Designing a minibinder against a cyanobacterial PIN domain nuclease

The surface this binder covers is made of several target helices and the loops beside them, with hydrophobic side chains lying among charged and polar ones. The target is a PIN domain nuclease from Cyanobacteriota, and the binder is a helical protein of 80 residues.

Target sequence: MTATNRCFVDSNIWICAATESEDIPSDPRHEAARTLINQTKPHLSVQVMNEVSVNLLRKFKFTEGAIQTLVRSFYQKYVVCPLDEATLLAASVVRQRYNLSFWDSMIVSTALQHQCPILYTEDMAHGLLIHDVLTIVNPFKSLT

Starting binder: MSALEKLKEKVKEIAELYPENPFPPEEFFDLYEEEVKKGNKEEAKKILVAFYNAFSFPVFINGGDDEKVKKLFKEFMKLQ

Every structure and outcome here is a model's prediction, and none has been checked at the bench. Each round makes substitutions in the current lead, the best design so far, and is judged against it.

1. What does F73R, in binder helix 4, do to the starting design? It ranks higher and becomes the current lead. The phenylalanine has no steady target contact, whereas arginine lies against target E20 and hydrogen-bonds to the backbone of S21. A long, positive side chain plausibly suits this acidic loop. Binder K70 gives up its salt bridge to E20, but an unfavorable pairing of binder E67 with target E31 also disappears.

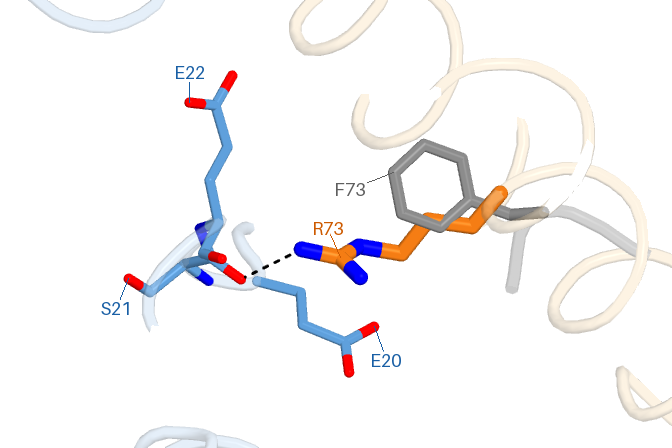
F73R beside target E20, S21 and E22, with the old side chain gray, the new one orange and target residues blue. These views use one predicted model apiece and draw its polar contacts as dashes; the text follows the consensus of the predictions, so the two can differ.

2. How does the binder fare with Y18N in a loop, plus E42K and K46A in helix 3? The calculation strongly disfavors them. Positions 18 and 42 have no steady target contact before or after. Position 46 stops resting on target K61 and only grazes E22, while binder R73 loses its backbone hydrogen bond. These modest changes do not explain so large a drop.

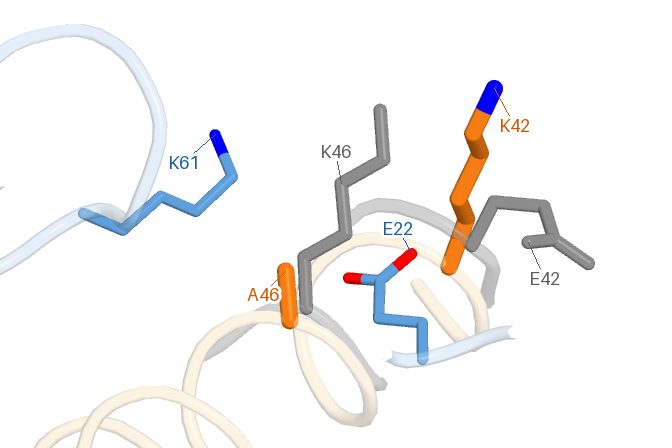
K46A and E42K with target E22 and K61.

3. What if K46A comes with P22N in a loop and D66V in helix 4? This is a predicted gain, and all three carry forward. Binder P22 only brushes target T69, but N22 hydrogen-bonds to it through its own backbone, perhaps because that backbone is freed from proline's ring. A46 stays against target K61, and V66 gives up a salt bridge to target R34. No single substitution can take the credit.

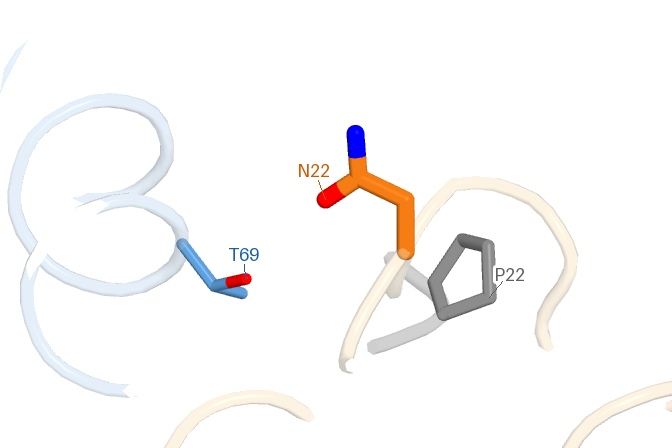
P22N next to target T69.

4. Do F28Y in helix 2 and E43Q and N53F in helix 3 help? Together they rank far worse. Y28 hydrogen-bonds to the backbone of target T63 but leaves F62 and A66. Neutral Q43 loses the salt bridge to target K61. F53 reaches target F60, yet lacks the asparagine's hydrogen bond to the E20 backbone. Any of these losses could matter.

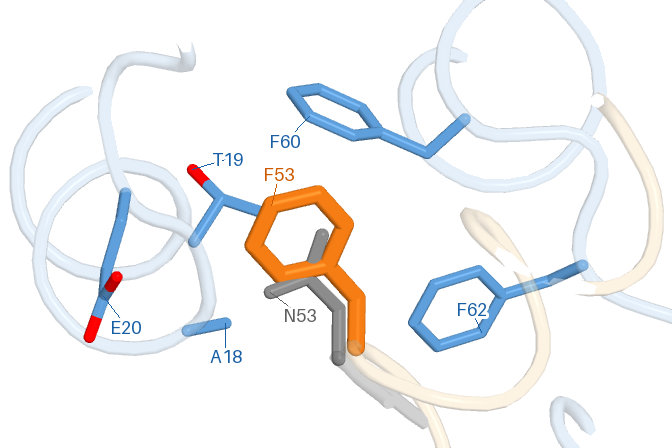
N53F among target A18, T19, E20, F60 and F62.

5. Where do F23T in a loop, F57W in helix 3 and K70V in helix 4 leave the design? It ranks far lower. T23 still touches target A66. W57 keeps the phenylalanine's contacts with target A17, A18, L70 and F74, adding W14 and a hydrogen bond to S73. However, binder P58 and I61 each lose a contact, possibly displaced by the larger ring, and V70 cannot keep the salt bridge to target E31.

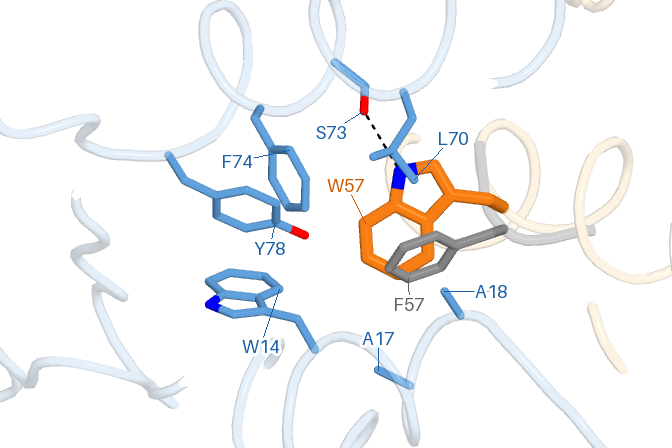
F57W among target W14, A17, A18, L70, S73 and F74.

6. What does one added hydroxyl do, through F60Y in binder helix 3? It brings a large predicted loss. The phenylalanine lies across target R34, I37 and N38, while tyrosine keeps R34 and shifts toward H30. Binder S56 also loses its hydrogen bond to R34. The site seems to fit phenylalanine closely, with little room for a polar tip.

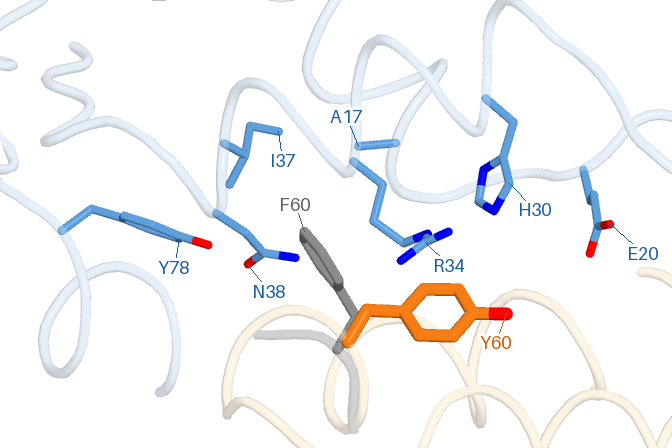
F60Y with target H30, R34, I37 and N38.

7. Suppose loop substitution F23M joins A54V and I61F in helix 3? The model makes this variant much less likely to bind and cannot place it reliably. In the current lead, binder F23 touches target A66, A54 touches F62, and I61 nestles among S73, F74, K77 and Y78. Extra bulk at 54 or 61 may crowd the interface.

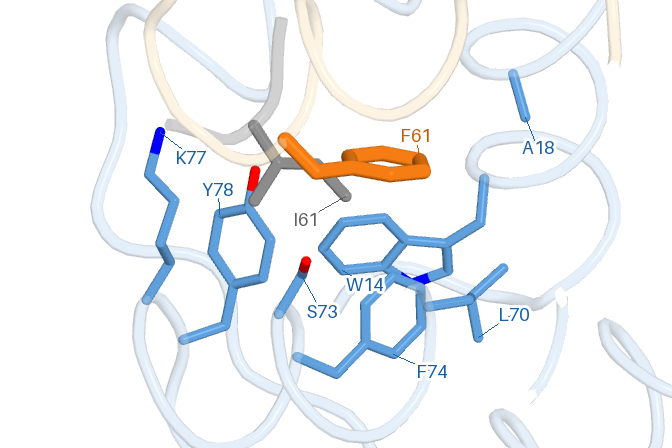
I61F near target S73, F74, K77 and Y78.

8. How do F28Y, A54T and F57E perform together? They rank much worse, and the binder shifts on the target. E57 abandons the hydrophobic patch for target H30 and a salt bridge with R34, landing near the like-charged E20. T54 moves from target F62 to A66, and Y28 retains only T63. A carboxylate is probably a poor substitute for a ring among nonpolar residues.

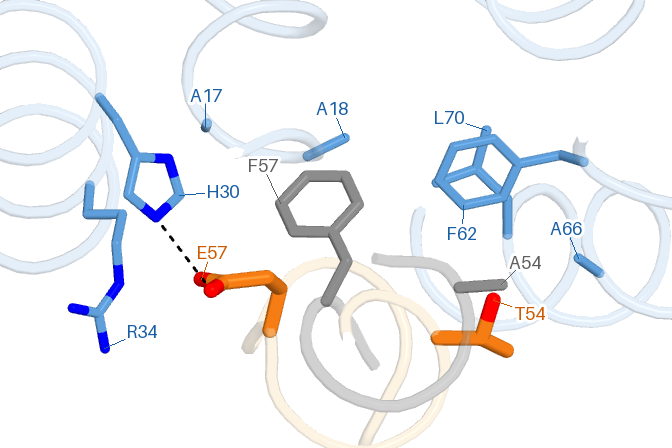
F57E and A54T with target A17, A18, H30, R34, F62, A66 and L70.

9. What about E43Y alone, in helix 3? It is heavily disfavored by the calculation, with no dependable binding pose. Tyrosine cannot reproduce the glutamate's salt bridge to target K61. Since Q43 also lost that bridge in round 4, the negative charge appears important.

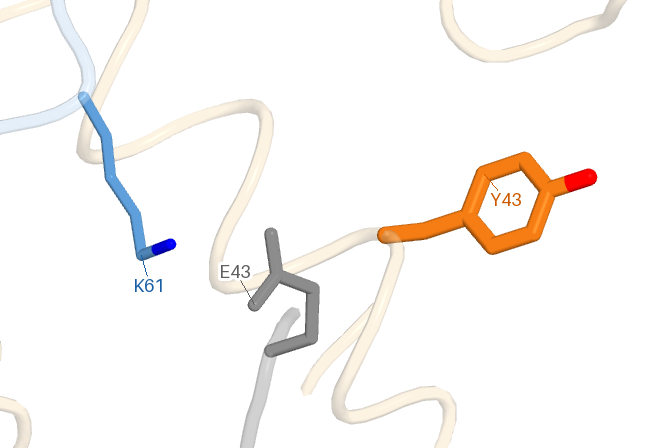
E43Y near target K61, with the variant overlaid on the earlier design's pose.

10. What follows from E43R, A50G and F60I, all in binder helix 3? The design ranks far lower, and its placement is uncertain. Arginine puts a positive charge where the current lead pairs with target K61, glycine removes a methyl that touches the same lysine, and isoleucine replaces the ring on target R34, I37 and N38. Their effects cannot be separated.

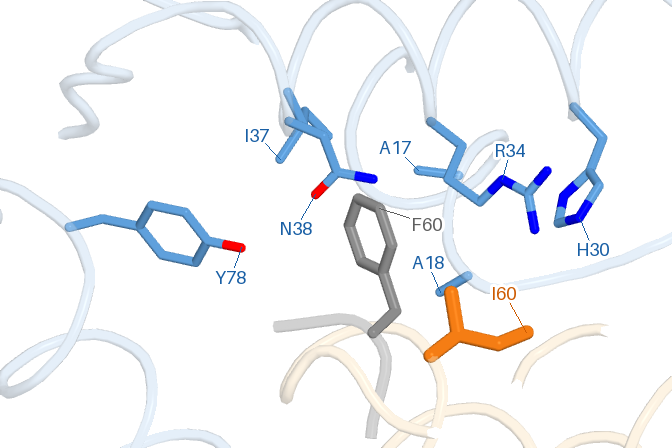
F60I near target R34, I37 and N38.

11. Is the binder better off with F23D, N53L and A54M? The predicted loss is large, and no trustworthy pose emerges. Aspartate brings charge to a nonpolar contact with target A66, leucine lacks the amide that bonds to the target E20 backbone, and methionine needs more space beside target F62. Each is a plausible cause.

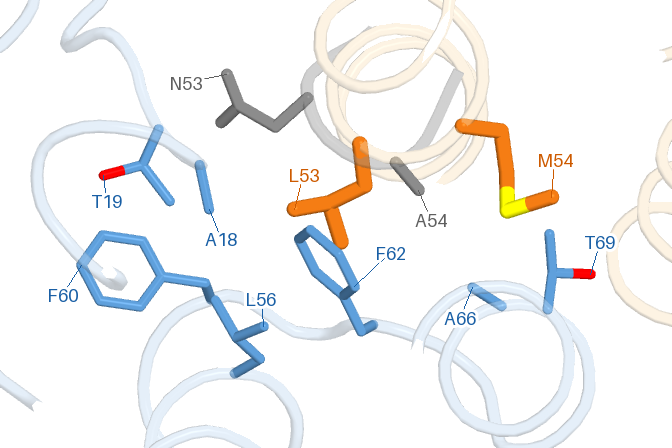
N53L and A54M near target T19, F60, F62 and A66, with the variant overlaid on the earlier design's pose.

12. What happens with A50G and P58A in helix 3 and M77R in helix 4? The calculation favors this set, which becomes the current lead. G50 lightly touches target F60, K61 and F62, A58 loses the proline's contact with target T69, and position 77 only skims target E22, before and after. Binder R73 gains a salt bridge to E20, while K45 loses one to E22. Removing proline may relax the helix, and arginine may suit the acidic loop, but neither is tested alone.

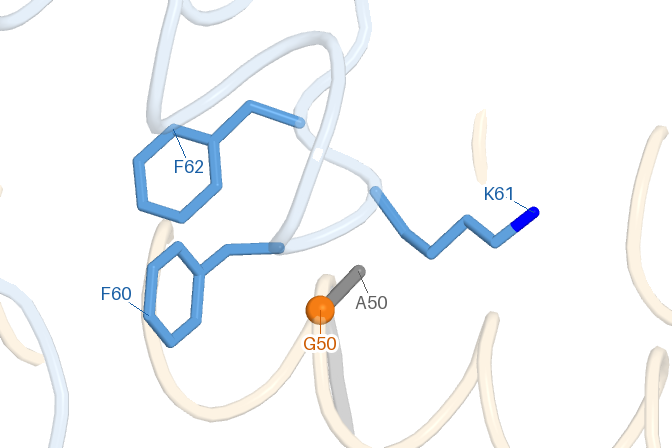
A50G beside target F60, K61 and F62.

13. How does the binder take F57Y, F60P and R73K? It ranks far worse, without a reliable pose. Tyrosine brings a hydroxyl to the hydrophobic patch, proline removes the ring on target I37 and may distort helix 3, and lysine shortens the side chain paired with target E20. Blame cannot be assigned to any one.

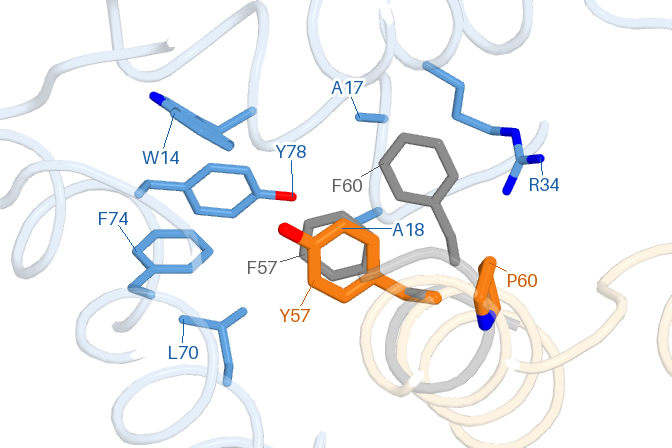
F57Y and F60P with target A17, A18, R34, L70 and F74.

14. What comes of A54L by itself? By the model, binding becomes far less likely. Leucine keeps target F62 and adds A66 and L70, but binder E43 loses target K61, I61 loses F74, and E27 loses its hydrogen bond to the G65 backbone. The larger side chain probably wedges the surfaces apart, consistent with the losses in variants carrying valine, threonine or methionine here.

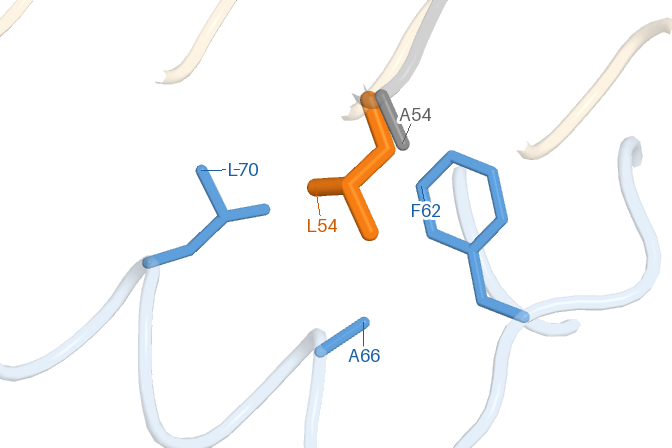
A54L against target F62, A66 and L70.

15. How does F28L, in helix 2, compare? It ranks lower. Phenylalanine covers target F62, T63 and A66, whereas leucine makes no steady contact. Binder P24 and E27 also lose contacts with target G65 and T63, respectively, suggesting that the ring holds this edge in place.

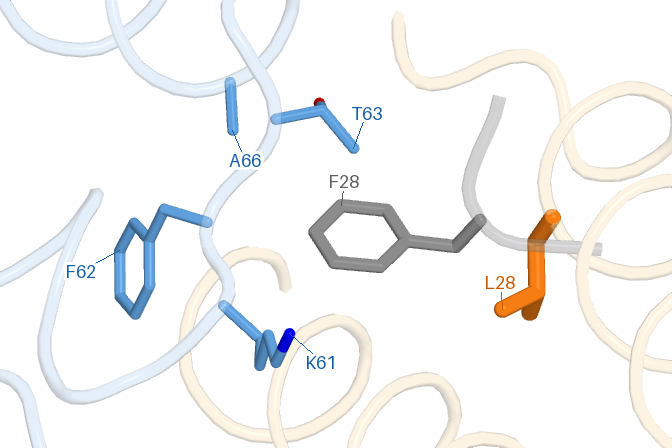
F28L near target F62, T63 and A66.

16. Do Y18N and F23L in the loop, with E26D in helix 2, make a difference? The ranking is about the same, so the current lead stays. Positions 18 and 26 remain without steady target contacts, while L23 keeps target A66 and adds T69. Y18N is tolerated here and K46A was in round 3, which leaves E42K a suspect for round 2, though an unproven one.

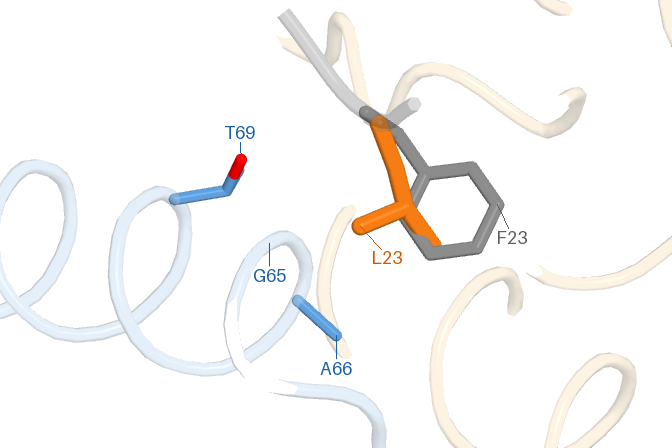
F23L beside target G65, A66 and T69.

The best design comes from round 12 and carries P22N, K46A, A50G, P58A, D66V, F73R and M77R. It ranks far higher than the start, and its interface is predicted with confidence.

Final binder: MSALEKLKEKVKEIAELYPENNFPPEEFFDLYEEEVKKGNKEEAKAILVGFYNAFSFAVFINGGDVEKVKKLRKEFRKLQ

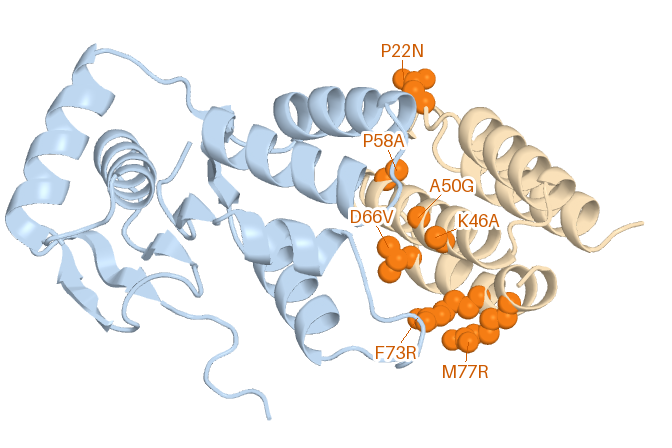
The final complex, with the target pale blue, the binder pale orange and side chains that differ from the start as orange spheres.

The predictions favor a hydrophobic center on binder helix 3: F57 on target A17, A18, L70 and F74, binder F60 on target R34, I37 and N38, and I61 beside target F74 and Y78. They also favor a small alanine at binder 54 and phenylalanine at 28, both against target F62. Around these, the preferred design matches charges, pairing binder E43 with target K61, R73 with E20, and K70 with E31, while binder N53 and S56 hydrogen-bond to the target's E20 backbone and R34.

The clearest things to avoid, each tested alone, are bulk at binder 54, a hydroxyl on the ring at 60, replacing the acid at 43 with tyrosine, and trading the ring at 28 for leucine. The preferences at 53, 57, 61 and 70 are less certain because those positions change only in combination. On this surface, the model often ranks a side chain with extra contacts lower when its neighbors lose theirs.